The starting design was a nanobody set against a bacterial type II toxin-antitoxin system toxin of the RelE/ParE family. Experiments played no part here: all structures and binding effects were computational predictions. Residues are numbered sequentially along each chain, not by an antibody scheme.

Target sequence: MRTFVVINENIQTQLDKDIKSALFDEEVRLLIAFWKTEIEEIGFDDYLISDLAQSLDDHRLSKDRQGERSITLNPKGGRLIYKYFKGKVTVKVIKISPDHNYS

Starting design: QVQLQESGGGLVQAGGSLRLSCAASGNVSSIFLMGWYRQAPGKERELVASIFSNGAPIYADSVKGRFTISRDNAKNTVYLQMNSLKPEDTAVYYCAAIPLSGRVGTVRDEKIYDYWGQGTQVTVSS

This is the structural model for those sequences.
Amino acid sequence: MRTFVVINENIQTQLDKDIKSALFDEEVRLLIAFWKTEIEEIGFDDYLISDLAQSLDDHRLSKDRQGERSITLNPKGGRLIYKYFKGKVTVKVIKISPDHNYS
Amino acid sequence: QVQLQESGGGLVQAGGSLRLSCAASGNVSSIFLMGWYRQAPGKERELVASIFSNGAPIYADSVKGRFTISRDNAKNTVYLQMNSLKPEDTAVYYCAAIPLSGRVGTVRDEKIYDYWGQGTQVTVSS
């Protein structure tokens, strides 16, 4: 079953703004594109046990973000926060933050 | 254009170690992903390890725990530390790279890598 990865326009607009402000380097666009492509090509379950997921430190979040997951985008602590909706076979990107502060 | 130059290949006994280097020159600010492929005689070329510009590594299952890829962005150089070498590791090792303007795909698909080195021979004797 094919998994879809959704990045809504408001998330993309904020990323563009953060790159323009130098909070992210341009490379983060391509990293996110590779991450999205891997999930869509092999499916979410296989992605979770993949080298890419391990390399990006993909892990569950807790407390206020329970049910969400995080990957590391850069050494400065940039994060992509997402949620998997199994019934829709869809990964939805919730936030792309230039630092550890998910708020 | 980017040019890639491998070094560090050679002959080593099983159980030994080698360190490969790949130095990039030219428009190096455009490099996103660098890595190593290998090809043994009569076999298809296969991914060994790759590393994203953010430092995240990917390894083939056959080399996990034995090989370590690292990247020095200041020198535009990627290193492959190969430990516990086996005769099955005998191959020509190629450095490869994807630029920021490159195609998106899976890291294991050699067809998306735009730049390739000439290769360096690694021979592991039993």

The nanobody sat mainly on helical surfaces, with the target's F34 at the centre. Binder F32 in CDR1, F52 in CDR2 and I98, V104 and I112 in CDR3 gathered around that ring, and the two phenylalanines also reached nearby target leucines. In CDR2, N54 hydrogen-bonded to the backbone of target L73, A56 and P57 met target S55, and I58 lay against target D51 and L52. Framework K64 formed a salt bridge with target D51, while CDR3's L100 and T106 touched target E27 and E41, respectively.

With the first candidate, F32R/V104L, the binder was predicted to bind far less avidly. F32 had rested on target L30, L31 and F34, and V104 on target A33 and F34. The variant could not be placed reliably, so its contacts are unknown. A charged arginine is a poor chemical match for such a hydrophobic patch, though the larger leucine may also have mattered.

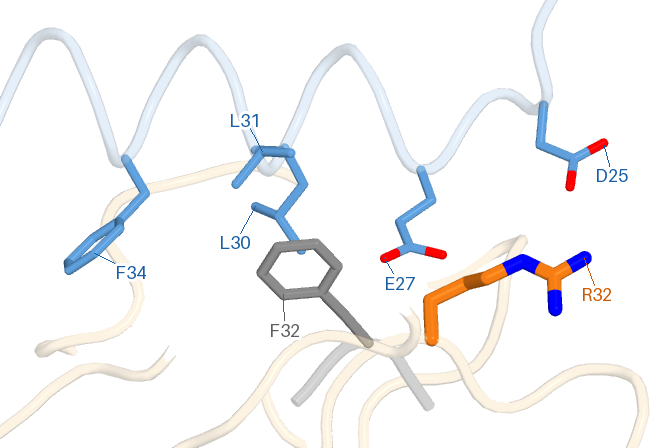
F32R near target E27, L30, L31 and F34, with the old side chain in gray, the new one in orange and target residues in blue. These views use one predicted model apiece and draw its polar contacts as dashes; only those that persist from model to model count as bonds in the text.

When F32R/I112L was introduced, the computed verdict was severe impairment. I112 in CDR3 had touched target F34, and again no dependable binding geometry emerged. Leucine is a mild substitute for isoleucine, so suspicion fell on the shared F32R, although it was never tried alone.

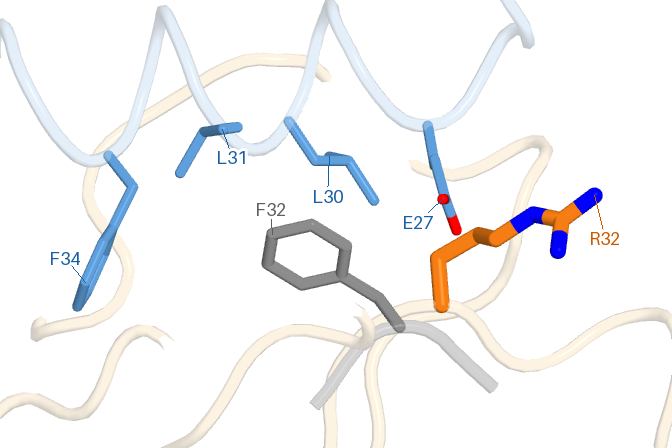
F32R beside target E27, L30, L31 and F34.

There was reason to expect that A56E/L100Y made binding much weaker. The small A56 had fitted against target S55, and L100 against target E27. The model gave no trustworthy arrangement for this pair. Glutamate added bulk and negative charge not far from target D51, and tyrosine added a large ring, so either could have been responsible.

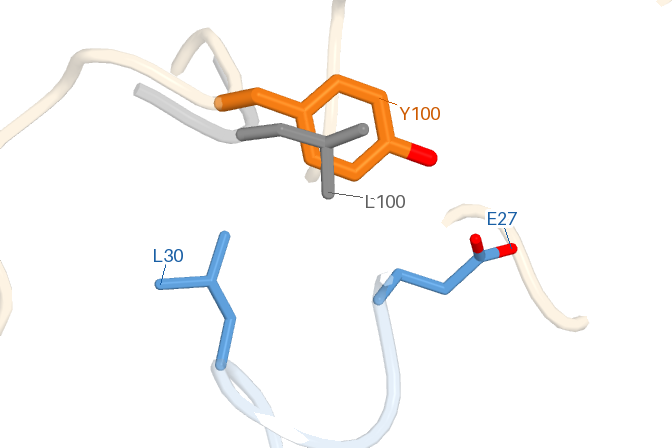
L100Y beside target E27 and L30.

Next to the starting design, the F52W/I98R variant was predicted to bind far worse. F52 had spanned target L31, F34 and L52, and I98 had also met F34. With the complex left uncertain, one can only infer that a larger ring, a charge beside the hydrophobic centre, or both were hard to accommodate.

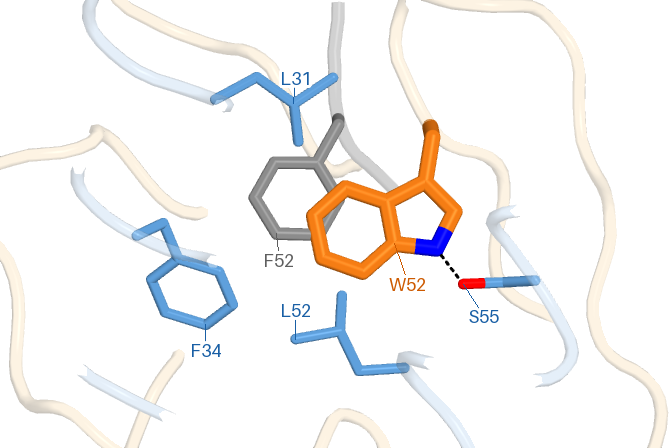
F52W among target L31, F34, L52 and S55.

Introducing N54H/I112L left the modelled binding about steady. Histidine gave up the asparagine's hydrogen bond to the backbone of target L73 and instead leaned on target L31, N74 and P75. L112 kept the contact with target F34, while binder F52 lost its own. The exchanges apparently balanced, and this tolerance of I112L strengthened the earlier case against F32R. Neither replacement was kept.

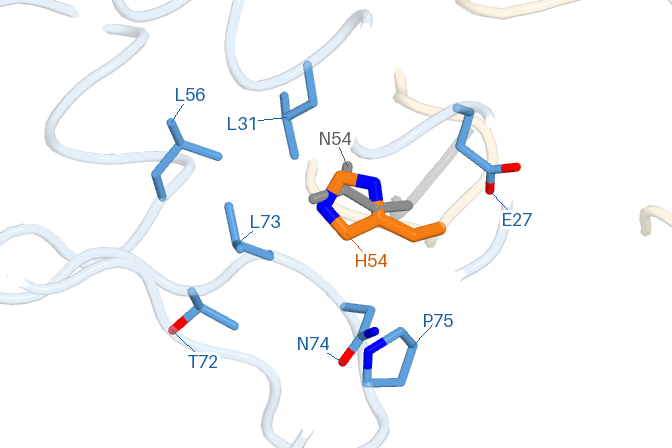
N54H with target L31, L73, N74 and P75.

Following P57T/S101D, the complex was predicted to be more stable. Unlike proline, threonine has a backbone NH to donate, and T57 added a backbone-to-backbone hydrogen bond with target L52 while keeping the bond to S55. The rest of CDR2 adjusted: N54 reached target L31, I58 reached target E38, A56 moved from target S55 to L56, and F52 left target L52. Position 101 in CDR3 had no lasting target contact as serine or aspartate. The new bond was a plausible benefit, but the replacements were not separated. Both were carried forward in the best design so far.

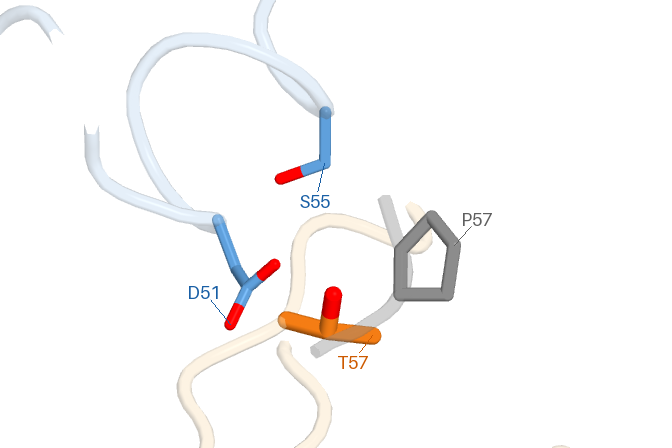
P57T near target D51 and S55.

With T57P/K111E, the binder was expected to bind less avidly. Restoring proline removed the backbone bond to target L52 and the contacts that N54, A56 and I58 had just gained, although F52 returned to target L52. Position 111 in CDR3 made no steady contact with either charge. The lost bond may have mattered, as may the added negative charge near an acidic target surface.

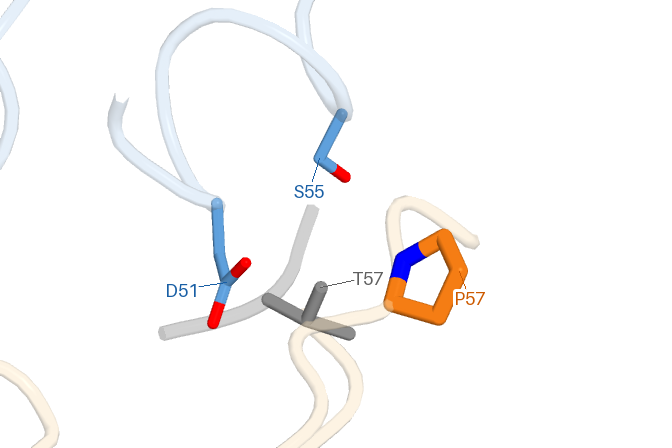
T57P near target D51 and S55.

For T57P/I98V, the predicted verdict was essentially no change. The same backbone bond disappeared, and CDR2 returned to its earlier contacts with target D51, L52 and S55. The shorter V98 only grazed target F34. Neither the threonine's extra bond nor a full contact from position 98 therefore seemed essential, which made K111E the likelier liability in the previous candidate. The T57 design remained the best so far.

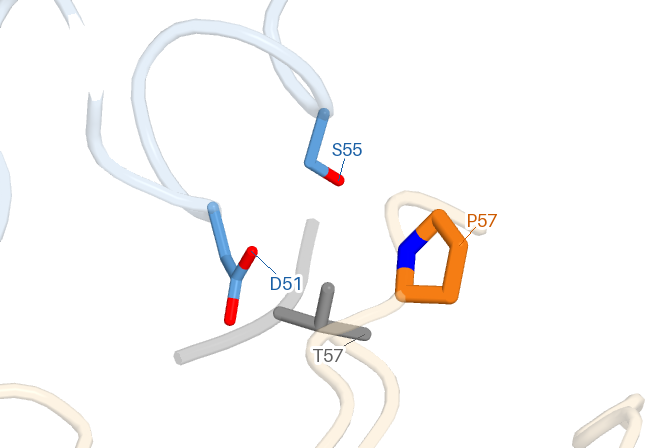
T57P with target D51 and S55.

F52V/I98L was expected to make binding far weaker. Where F52 had covered target L31 and F34, valine merely brushed L31. L98 still met target F34, but N54 lost its hold on target L31 and L73, and A56 lost target L56. Removing the ring probably left a gap and deprived CDR2 of support, though I98L could have contributed.

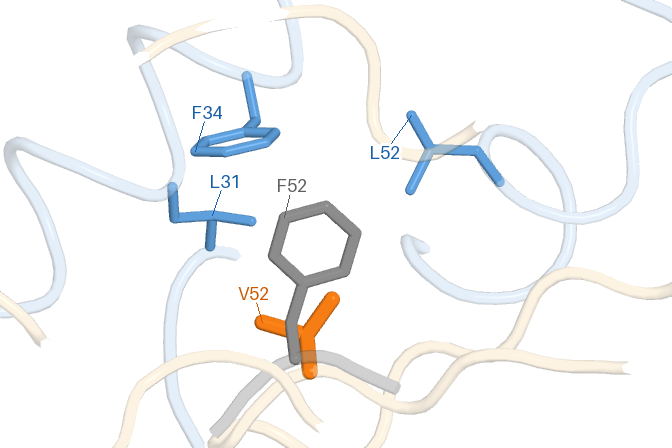
F52V among target L31, F34 and L52.

Compared with the best design so far, N54H/G105K bound far worse in the predictions, and its position on the target was unresolved. N54 had contacted target L31 and L73, while G105 in CDR3 had skimmed target F34 and T37. Since N54H had been tolerated in an earlier pairing, lysine was the stronger suspect, perhaps because the loop needed glycine's small size or flexibility there.

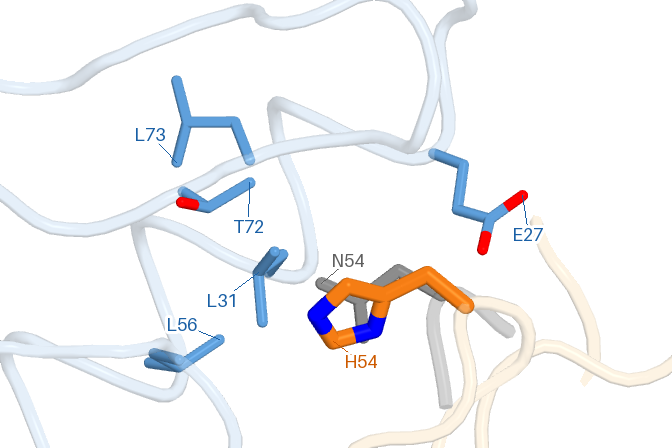
N54H near target E27, L31, L56, T72 and L73.

Introducing M34W/T57P gave tighter predicted binding. Proline again kept the bond to target S55, gave up the one to L52 and brought back much of the earlier CDR2 arrangement. Framework D61 also came near the like-charged target D51. The binder's position 34, in CDR1, had no steady target contact as methionine or tryptophan, so the contacts did not explain the gain. Because T57P had brought no improvement in its other pairings, W34 was the likelier source, possibly by bracing the binding loops. This became the best design so far, carrying W34 and D101 with the original P57.

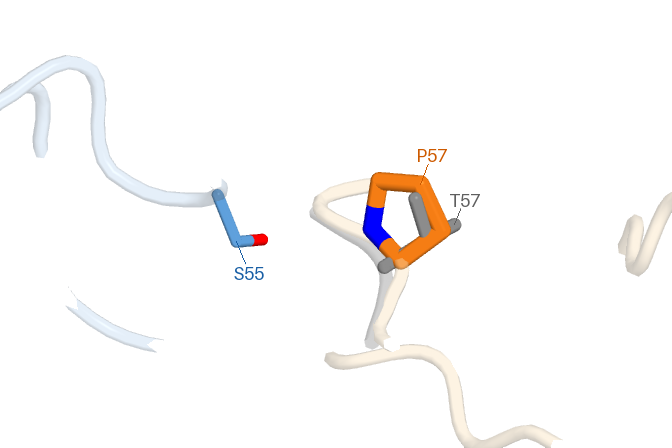
T57P beside target S55, with the old binder laid onto the new pose.

Following S53Y/T106K, the modelled complex was less stable. Position 53 in CDR2 touched target E27 as either serine or tyrosine. T106 had rested on target E38 and E41, whereas lysine kept only E41 and formed no salt bridge. New contacts from F32 to target E27 and from L100 to target E26 did not compensate. A compact threonine may simply have fitted this spot better.

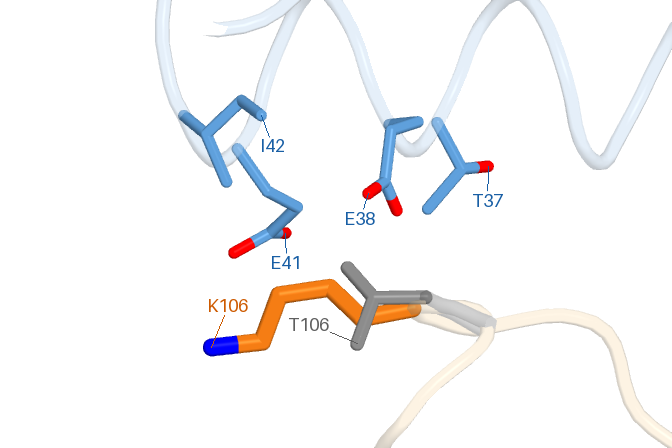
T106K near target T37, E38, E41 and I42.

With L100W/R108Y, the binder was predicted to bind less avidly. Tryptophan extended the leucine's contact with target E27 to include E26. In the same loop, R108 had formed a salt bridge with target D51, which tyrosine reduced to a hydrogen bond. Losing that charge pairing plausibly outweighed the broader contact, although the tryptophan could itself have been unfavorable.

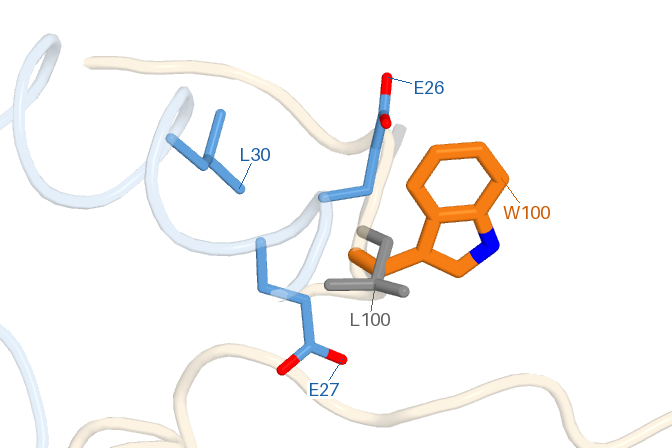
L100W beside target E26, E27 and L30.

When F32Y/V107R was introduced, the computed verdict was a large impairment. Y32 kept target L30 and F34, reached E27 and hydrogen-bonded to the backbone of L31. V107 in CDR3 had touched target L52 and made a backbone hydrogen bond to E38, while arginine instead met target F34 and formed a salt bridge with E38. R108 gained salt bridges to target E38 and E41, but CDR2 lost its links to target L73 and S55. The new charge pairs appeared to come at the cost of CDR2's seating.

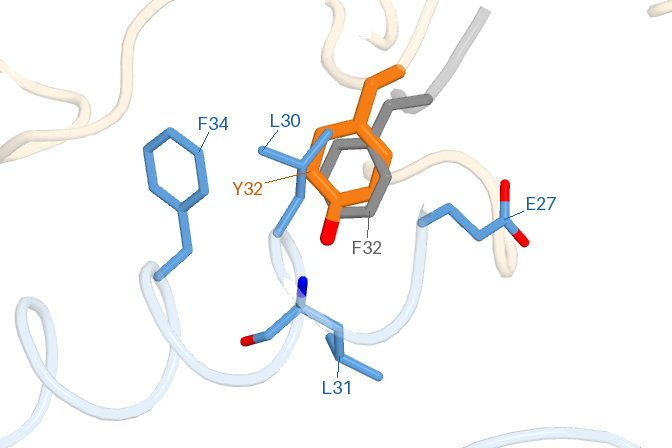
F32Y among target E27, L30, L31 and F34.

There was reason to expect that L33P/G102F weakened binding greatly. Binder L33 in CDR1 had touched target F34, and G102 in CDR3 had only just reached target L30. Both new residues lay against L30, and the nanobody shifted. F32 left target L31 and F34 for E27, while F52 gained target E27 and L30 and lost L52. A constrained backbone or a bulky new ring may have pulled the binder off the hydrophobic centre.

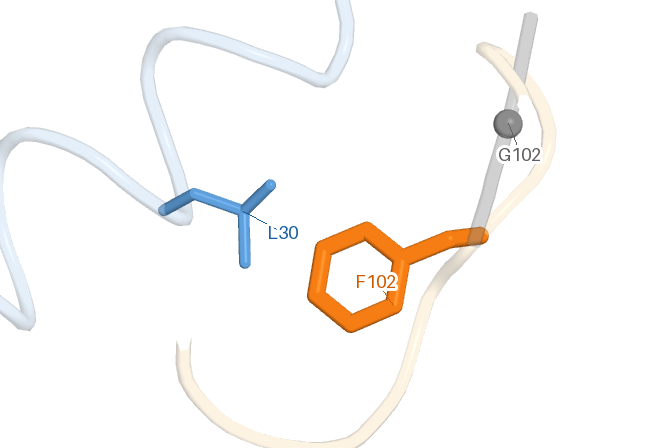
G102F beside target L30, with the old binder laid onto the new pose.

Next to the best design so far, L100K/I112Y was predicted to bind far worse. K100 kept the contact with target E27 and added a salt bridge, but Y112 no longer held target F34. Although V107 picked up that ring and D61 moved away from target D51, the CDR2 hydrogen bonds to target L73 and S55 were lost. Given that leucine had been tolerated at 112, tyrosine may have been too large or too polar there.

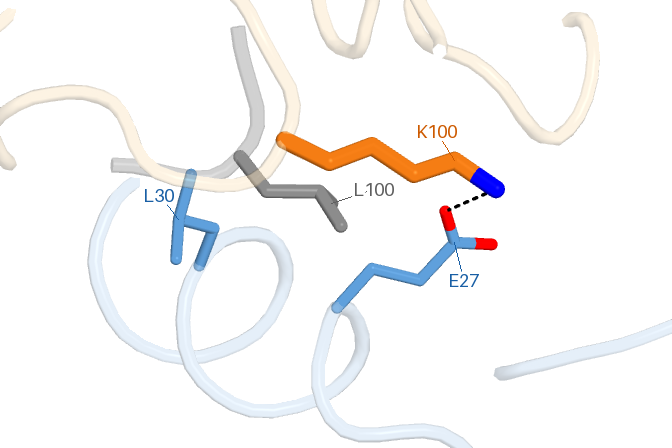
L100K beside target E27 and L30.

Introducing A56F/G105V gave much looser predicted binding, with no reliable placement of the nanobody. A56 had sat against target S55, and G105 close to target F34 and T37. Both positions had already fared badly in pairings that enlarged them, which suggested limited room, although neither was tested alone.

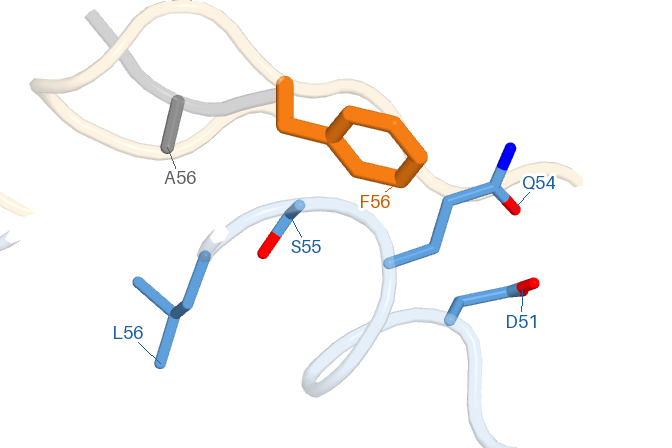
A56F near target D51, Q54, S55 and L56.

The best design overall carried M34W/S101D relative to the start. It was predicted to bind far better, with moderate confidence in the modelled interface. Neither replacement made a steady target contact, so any benefit was presumably indirect.

Final design: QVQLQESGGGLVQAGGSLRLSCAASGNVSSIFLWGWYRQAPGKERELVASIFSNGAPIYADSVKGRFTISRDNAKNTVYLQMNSLKPEDTAVYYCAAIPLDGRVGTVRDEKIYDYWGQGTQVTVSS

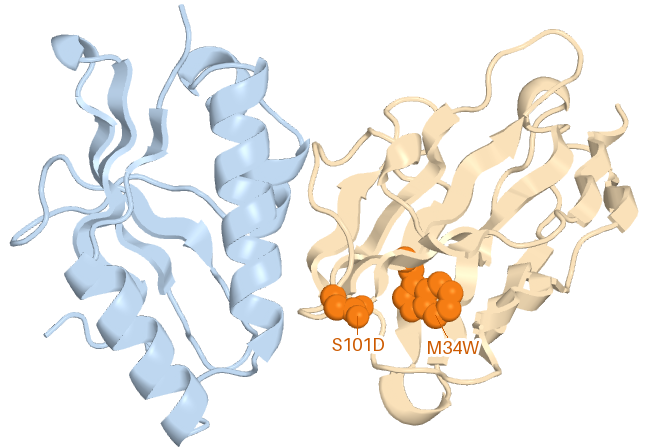
The whole final complex, with the target in pale blue, the binder in pale orange and the side chains that differ from the start as orange spheres.

Overall, the predictions favored hydrophobic cover for target L30, L31, F34 and L52: phenylalanine at binder positions 32 and 52, supported by aliphatic L33, V104, V107 and isoleucine or leucine at 112. They favored a CDR2 seated against target S55 and L73, with a small residue at 56, proline or threonine at 57 and asparagine at 54, where histidine was also tolerated. At the acidic edge, the preferred design paired K64 and R108 with target D51 and kept L100 at target E27 and T106 at target E38 and E41. W34 and D101 were worth retaining together. Since replacements always came in pairs, the cautions are inferences: avoid charge in the hydrophobic centre, resizing F52, enlarging A56 or the CDR3 glycines, and new salt bridges that come with the loss of CDR2's hydrogen bonds.